# Fitting a minibinder to a helical face of Haemophilus beta-lactamase

This site on Haemophilus beta-lactamase posed a problem of mixed chemistry. Leucines and aromatic rings lay among charged side chains and the exposed backbone of a glycine-rich loop. A binder had to cover the greasy surface without stranding polar groups away from water.

The target sequence, possibly one domain of the protein: MKLTKTLLTNALLATSIFSFQSTAWADTTSQFQQALKASEKNDYETALKLLQPLAKQGHTDSQYLLGLMYAGGIGVKSNISTANKWFRKACDNGYQKACKHLQ

The starting minibinder, 63 residues long: SEEEKRRDEAEIERLIRLLPEWVYPAFGDFKERLYARNGNTRDVRHAMIRLLRAIVARYRAQQ

Folding the sequences together gives this model.
């Protein structure tokens, strides 16, 4: 450790606090729960905005939910091709039920 | 409350049966995944009810 203990501790503390506040946006569990809360309020545009980065990061439940939202046109114009893309990603990540949408 | 939970679960089950047949088995499994990972909380149940209502409404509007 080449930094003073105080500087390192402050950096770790700030990283931890920043991680809780800022990585609520990168914390996949917290972001997914925020997407569910937006959906509970019928705010599907916000739900989609939260789900898209999660799905790109490989969050399987977000990938499947995006697939459903695109297939059903929920908060977005229906697009089966996009829906199948997300179902394929969820399938490849081990959610076997999503694989059946591809047949 | 337990009464509210039972009411929410009954509504969820009713809505799932209104989905297209190719969707409803997978959504049932998705529900169990959500509960396992997020808990069977009021917020999770209500989010599913809203999502299911939107899906069912959109499917019926296309018919």
């Amino acid at each position: 450790m080449k930094l003073t203990k105080t500087l390192l501790t402050n950096a770790l503390l700030a990283t931890s606090i920043f991680s809780f506040q800022s990585t609520a946006w990168a914390d996949t569990t917290s972001q997914f729960q925020q997407a569910l809360k937006a959906s509970e309020k019928n705010d599907y545009e916000t739900a989609l905005k939260l789900l898209q980065p999660l799905a790109k990061q490989g969050h399987t439940d977000s990938q499947y939910l995006l697939g459903l939202m695109y297939a059903g046109g929920i908060g977005v114009k229906s697009n089966i091709s996009t829906a199948n893309k997300w179902f394929r990603k969820a399938c490849d990540n081990g959610y076997q039920k999503a694989c059946k949408h591809l047949q | 409350s337990e009464e509210e939970k039972r009411r929410d679960e009954a509504e969820i089950e009713r809505l799932i049966r209104l989905l297209p047949e190719w969707v409803y088995p997978a959504f049932g499994d998705f529900k169990e995944r959500l509960y396992a990972r997020n808990g069977n909380t009021r917020d999770v149940r209500h989010a599913m009810i809203r999502l299911l209502r939107a899906i069912v409404a959109r499917y019926r509007a296309q018919q």

The structures and outcomes described here were all predictions, with no binding measurements behind them. The binder met the target through its second and third helices. Each round mutated the working design, meaning the highest-ranked sequence so far, and was judged against it.

## Contacts near the target's Glu40 and Asp61

Round 1 made His46Arg in binder helix 3, where the histidine rested against the target's Glu40. The variant ranked about the same and was not kept. Arginine touched the same glutamate without forming a salt bridge, so the added charge apparently offered little.

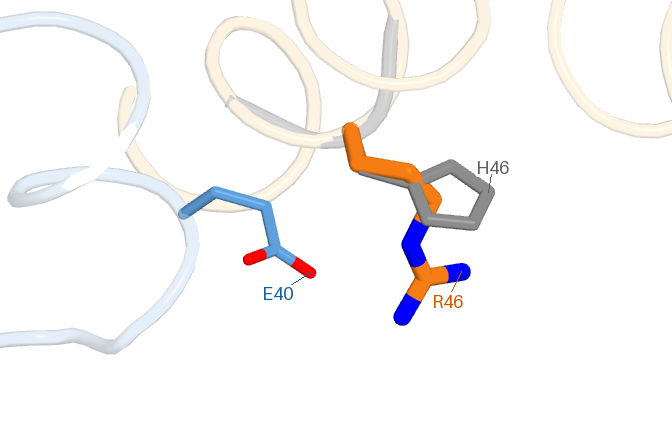
His46Arg beside target Glu40, with the old side chain in gray, the new one in orange and the target in blue. The close-ups each come from a single predicted structure, whose polar contacts are dashed; the text counts only contacts that most of the models share.

Round 2 tested Ala47Ile, at an alanine lying against target Leu36 and Glu40. It ranked lower, and alanine stayed. No reliable bound arrangement emerged, possibly because a branched side chain needed more room than the facing helices allowed.

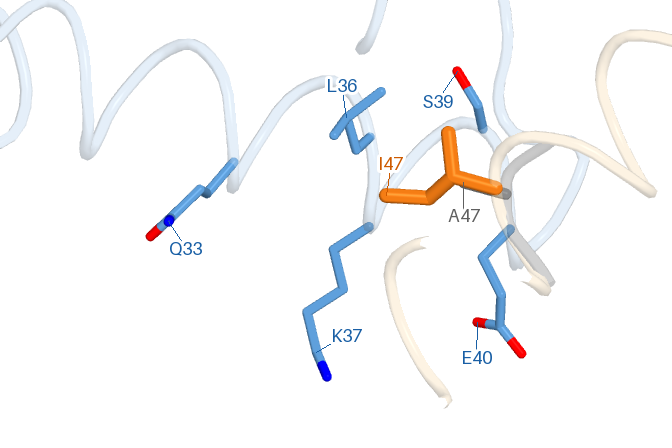
Ala47Ile laid onto the earlier design's pose, near target Leu36, Lys37 and Glu40.

Round 3 introduced Phe30Val in helix 2. The phenylalanine touched target Asp61, Tyr64 and Leu65, with a backbone hydrogen bond to Tyr95. By the model, the variant was less likely to bind, and it was dropped. Its placement was uncertain, but valine was probably too short to fill the ring's space.

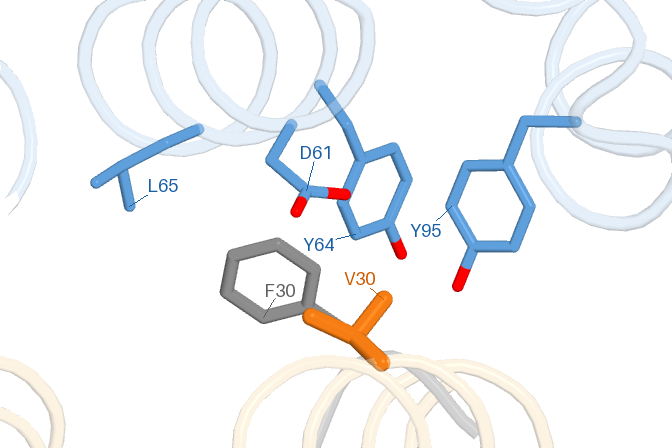
Phe30Val superimposed on the earlier design's pose, with target Asp61, Tyr64, Leu65 and Tyr95.

Round 4 combined Arg33Met/His46Arg. Binder Arg33 formed a salt bridge with target Asp61 and leaned on Tyr95, while His46 met target Glu40. The pair ranked worse and was discarded, with no dependable complex to inspect. Since His46Arg alone had been neutral, losing the Arg33 salt bridge was the likelier cause.

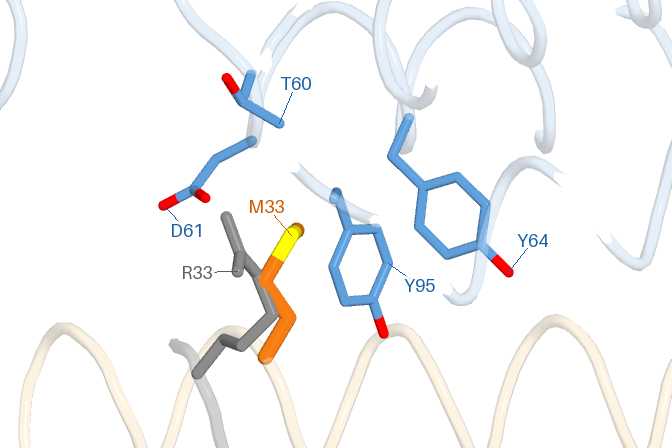
Arg33Met among target Thr60, Asp61, Tyr64 and Tyr95.

## Along helix 2

Round 5 brought Tyr24Gly/Asn38Tyr. Binder Tyr24 had no lasting contact with the target, and Asn38 only grazed target Phe32 and Gln33. This variant ranked far higher and became the working design. Tyr38 lay across target Thr29, Phe32 and Gln33, while Gly24 stayed out of contact. Hydrogen bonds also shifted, with binder Asp29 gaining one to target His101. The ring's broader coverage plausibly helped, although neither mutation was tested alone.

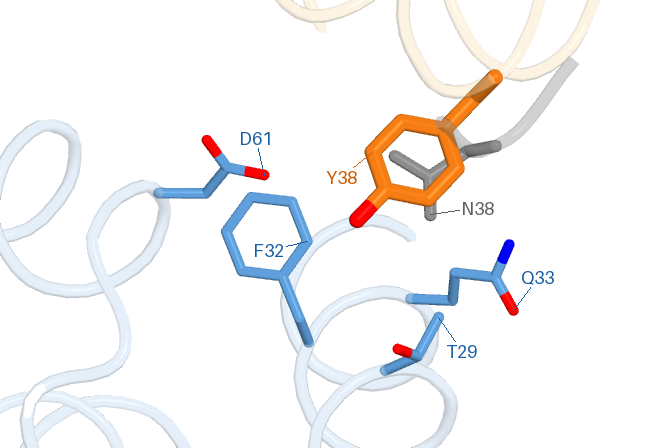
Asn38Tyr with target Thr29, Phe32, Gln33 and Asp61.

Round 6 made Phe30Arg, replacing a ring now surrounded by target Phe32, Tyr64, Leu65 and Leu68. The result ranked far lower and was rejected. The binder could not be placed with confidence, consistent with the cost of burying a charge among nonpolar side chains.

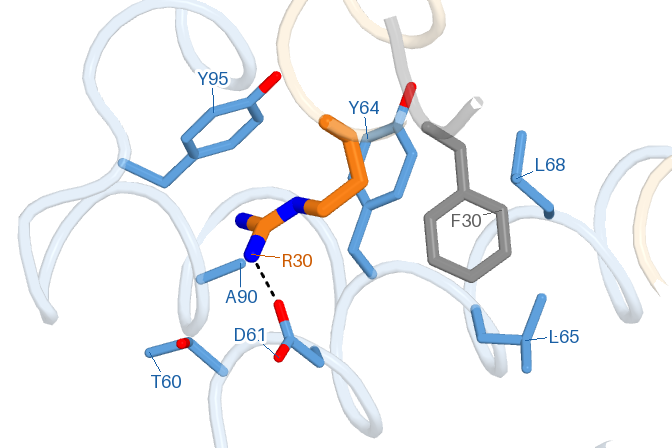
Phe30Arg near target Asp61, Tyr64, Leu65 and Leu68.

## The rims of the interface

Round 7 tried Arg50Ser in helix 3. The arginine lay against target Glu40, hydrogen-bonded to that residue's backbone and had a backbone hydrogen bond with target Tyr44. The variant ranked better and was carried forward. Serine preserved all these interactions, so the contacts did not explain the gain. Perhaps a short side chain gave up less freedom in making them.

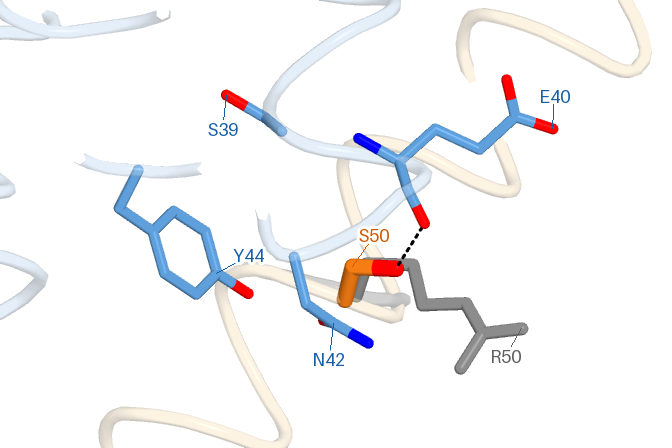
Arg50Ser beside target Ser39, Glu40, Asn42 and Tyr44.

Round 8 paired Asp29Tyr/Tyr38Ser. Binder Asp29 formed salt bridges with target Lys97 and Lys100 and hydrogen bonds with Tyr95 and His101. Binder Tyr38 covered target Phe32 and Gln33 and hydrogen-bonded to Asp61. The model judged this pair far less likely to bind, and it was set aside. No trustworthy pose remained. The missing charge at 29, the missing ring at 38, or both could have been responsible.

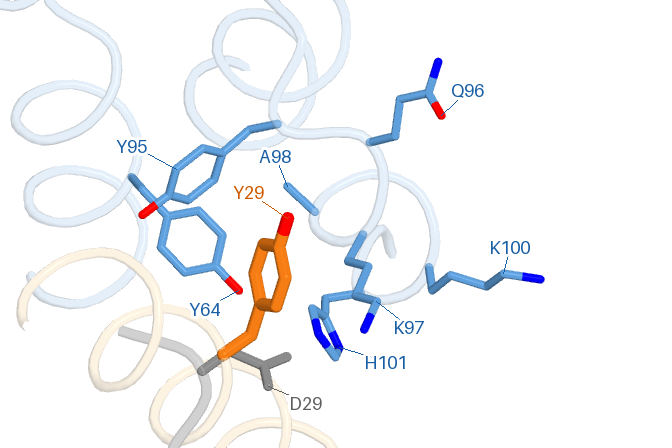
Asp29Tyr among target Tyr95, Lys97, Lys100 and His101.

In round 9, Phe27Arg/Arg58Phe replaced a ring touching target Leu68 and an arginine hydrogen-bonded to the backbone of target Gly73. The variant ranked far worse, leaving the working design unchanged. Arg27 still reached Leu68, while Phe58 met target Gly72 and Ser78 without the hydrogen bond. Binder Asp29 also lost its bond to target His101. Either a charge beside leucine or an unpartnered loop backbone may have been costly.

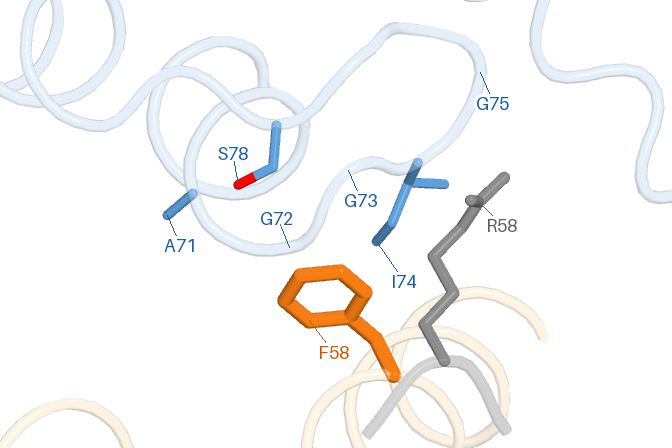
Arg58Phe beside target Gly72, Gly73, Ile74 and Ser78.

## Around the target's Phe32, Leu36 and Leu65

Round 10 tested Phe30Trp, where the phenylalanine contacted target Tyr64, Leu65 and Leu68. It ranked lower, so phenylalanine remained. Tryptophan kept the target's Tyr64 and Leu65 but exchanged Leu68 for Tyr95, and binder Trp22, Leu34 and Leu51 each lost some packing. The larger ring seemed to disturb the fit beyond its own site.

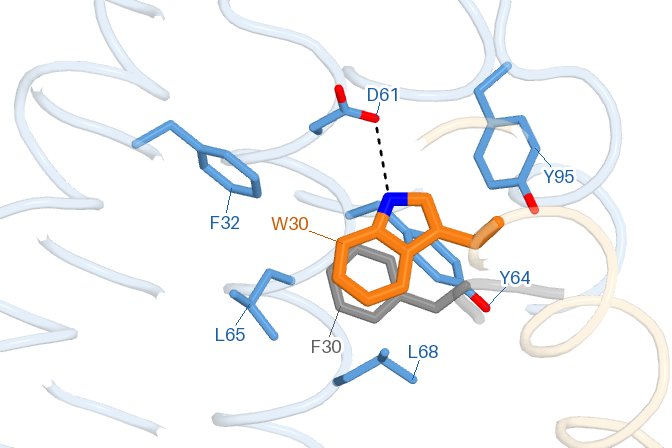
Phe30Trp with target Tyr64, Leu65, Leu68 and Tyr95.

Round 11 made Leu34His, one helical turn along, where leucine sat against target Phe32 and Leu36. Binding became far less likely, by the model, and the mutation was dropped. No convincing complex was predicted. A polar imidazole was presumably a poor partner for this greasy patch.

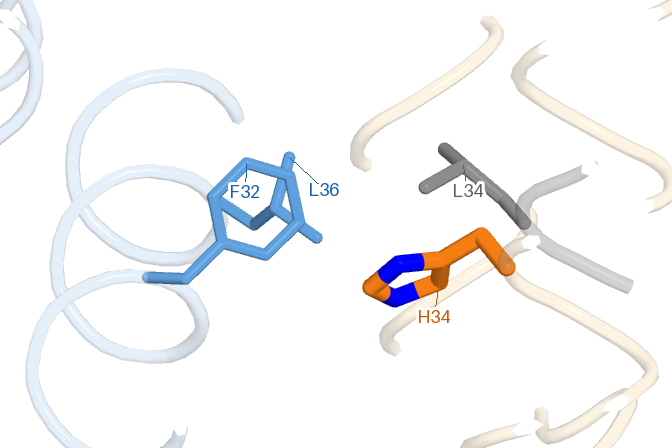
Leu34His facing target Phe32 and Leu36.

Round 12 combined Leu34Val/Ala47Ser, changing that same leucine and the alanine touching target Leu36. The variant ranked roughly level and was not adopted. Val34 retained only target Phe32, while Ser47 touched Leu36 and hydrogen-bonded to its backbone. Both changes may have been mild, or a gain may have offset a loss.

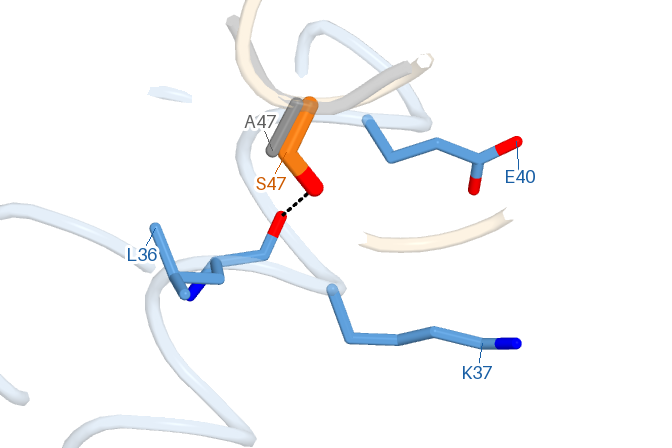
Ala47Ser next to target Leu36, Lys37 and Glu40.

Round 13 introduced Phe30Met/Ser50Trp. Binder Phe30 lay on target Tyr64, Leu65 and Leu68, and Ser50 engaged target Glu40 and Tyr44. The pair ranked far lower and was discarded. Methionine kept the ring's partners, whereas Trp50 kept serine's neighbors but lost the hydrogen bond to the Glu40 backbone. That loss, tryptophan's bulk or methionine's flexibility might each have contributed.

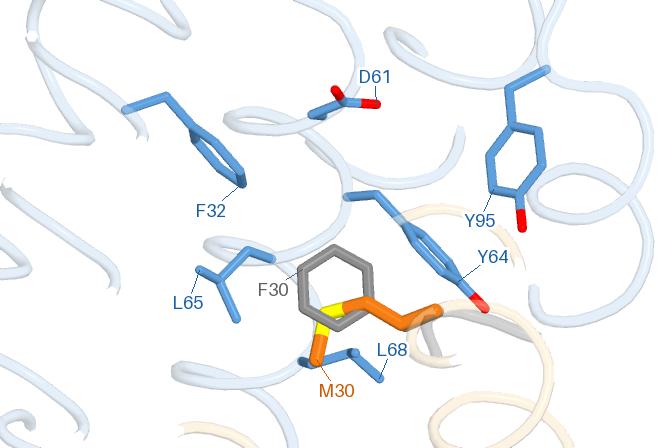
Phe30Met among target Phe32, Tyr64, Leu65 and Leu68.

## Helix 3 and the target's glycine loop

Round 14 made Asp43Leu. The aspartate formed a salt bridge with target Lys37 but also sat near the like charge of target Glu40. The variant ranked higher and became the working design. Leucine nestled against target Leu36, Lys37 and Glu40. Relief of repulsion, together with packing on the carbon stems of those charged residues, probably outweighed the lost salt bridge.

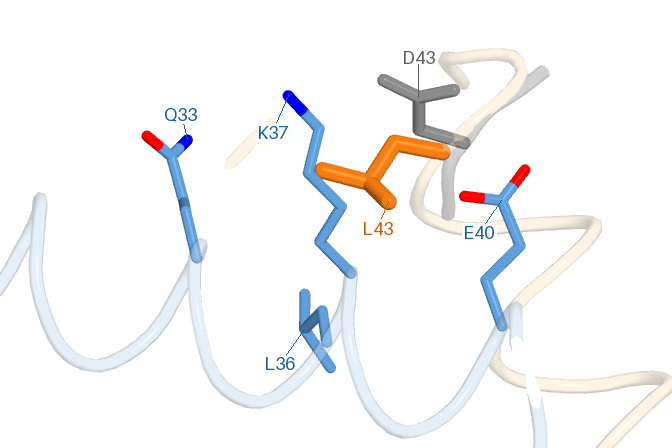
Asp43Leu with target Gln33, Leu36, Lys37 and Glu40.

Round 15 tested Asp29Ile/Leu51Tyr. Binder Asp29 held its polar network with target Tyr95, Lys97, Lys100 and His101, and Leu51 lay among target Ser39, Tyr44, Leu65 and Ile74. This combination ranked far worse and was rejected. Ile29 merely touched Lys97. Tyr51 hydrogen-bonded to Ser39 and reached target Met69 but left Ile74, and binder Ser50 shifted off target Glu40. The lost network and crowding at 51 were both plausible causes.

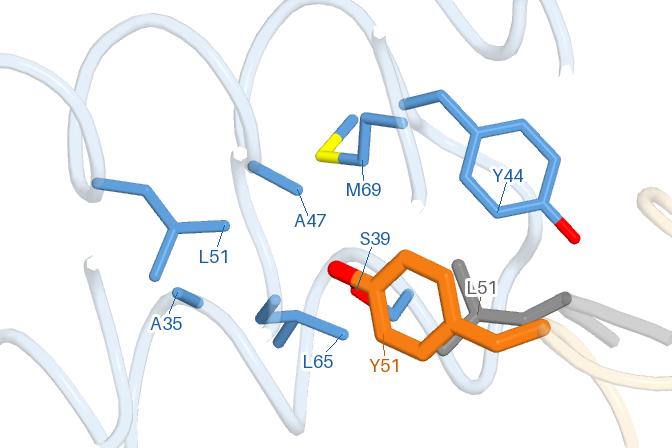
Binder Leu51Tyr near target Ser39, Tyr44, Leu65 and Met69.

Round 16 paired Arg37Met/Leu51Lys, replacing an arginine salt-bridged to target Asp61 and the same enclosed leucine. The variant was far less likely to bind, by the model, and went no further. Its bound geometry was unresolved. Removing a paired charge and placing another in mostly nonpolar surroundings could both have hurt.

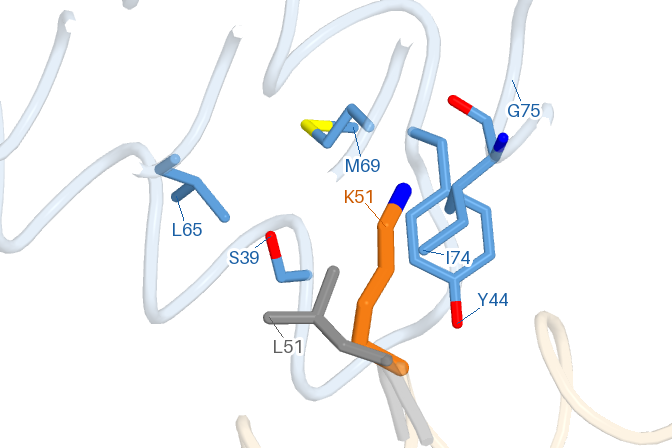
Leu51Lys overlaid on the earlier design's pose, with target Ser39, Tyr44, Leu65 and Ile74.

Round 17 made Pro25Glu/Arg58Asn. Binder Pro25 only brushed target His101, while Arg58 hydrogen-bonded to the backbone of target Gly72 and touched Gly73. The pair ranked better and was kept. Glu25 remained at the margin, and Asn58 hydrogen-bonded to the backbones of both glycines. The amide may have suited the loop, or removing proline may have steadied helix 2, but the effects were not separated.

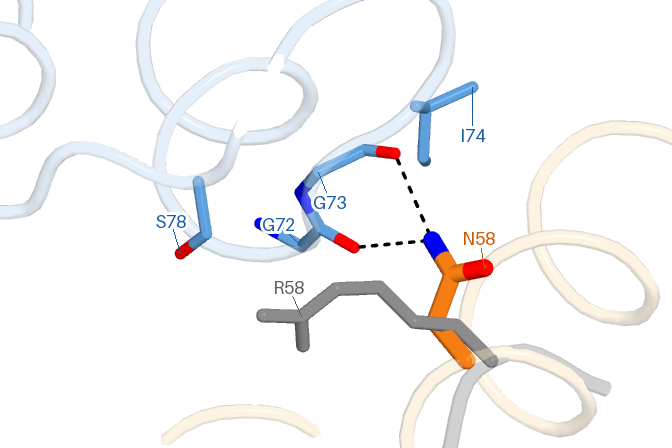
Arg58Asn beside target Gly72, Gly73, Ile74 and Ser78.

## The whole interface

The best design carried Tyr24Gly/Pro25Glu/Asn38Tyr/Asp43Leu/Arg50Ser/Arg58Asn. It ranked far higher than the start, and its interface was predicted with confidence.

Its sequence: SEEEKRRDEAEIERLIRLLPEWVGEAFGDFKERLYARYGNTRLVRHAMISLLRAIVANYRAQQ

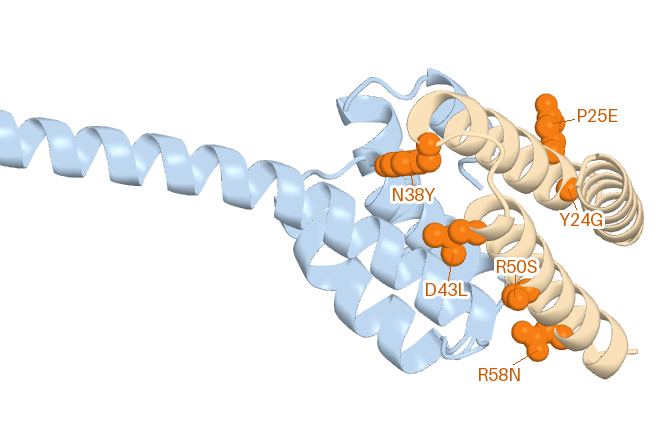
The final complex, with the target in pale blue, the binder in pale orange and side chains that differ from the start as orange spheres.

The predictions favored a nonpolar center of closely matched size. At binder position 30, facing target Tyr64, Leu65 and Leu68, phenylalanine outranked smaller, larger and charged replacements. Binder Phe27, Leu34 and Leu51 continued that surface, and Tyr38 and Leu43 extended it along the target helix bearing Phe32 and Leu36. Position 47 appeared to need a small side chain.

Around this center, the favored designs gave polar groups specific partners. Binder Asp29 faced target Lys97 and Lys100, and binder Arg33 and Arg37 faced target Asp61. Compact hydrogen-bonding residues, Ser50 and Asn58, met the target backbone at Glu40 and the glycine loop. Evidence for positions 27, 29, 37, 38, 51 and 58 came only from paired mutations, so those preferences were less certain.

The predictions argued against placing charged or strongly polar groups in the greasy center, adding bulk where the helices lay close, and replacing charged residues that had good partners and no like charge nearby.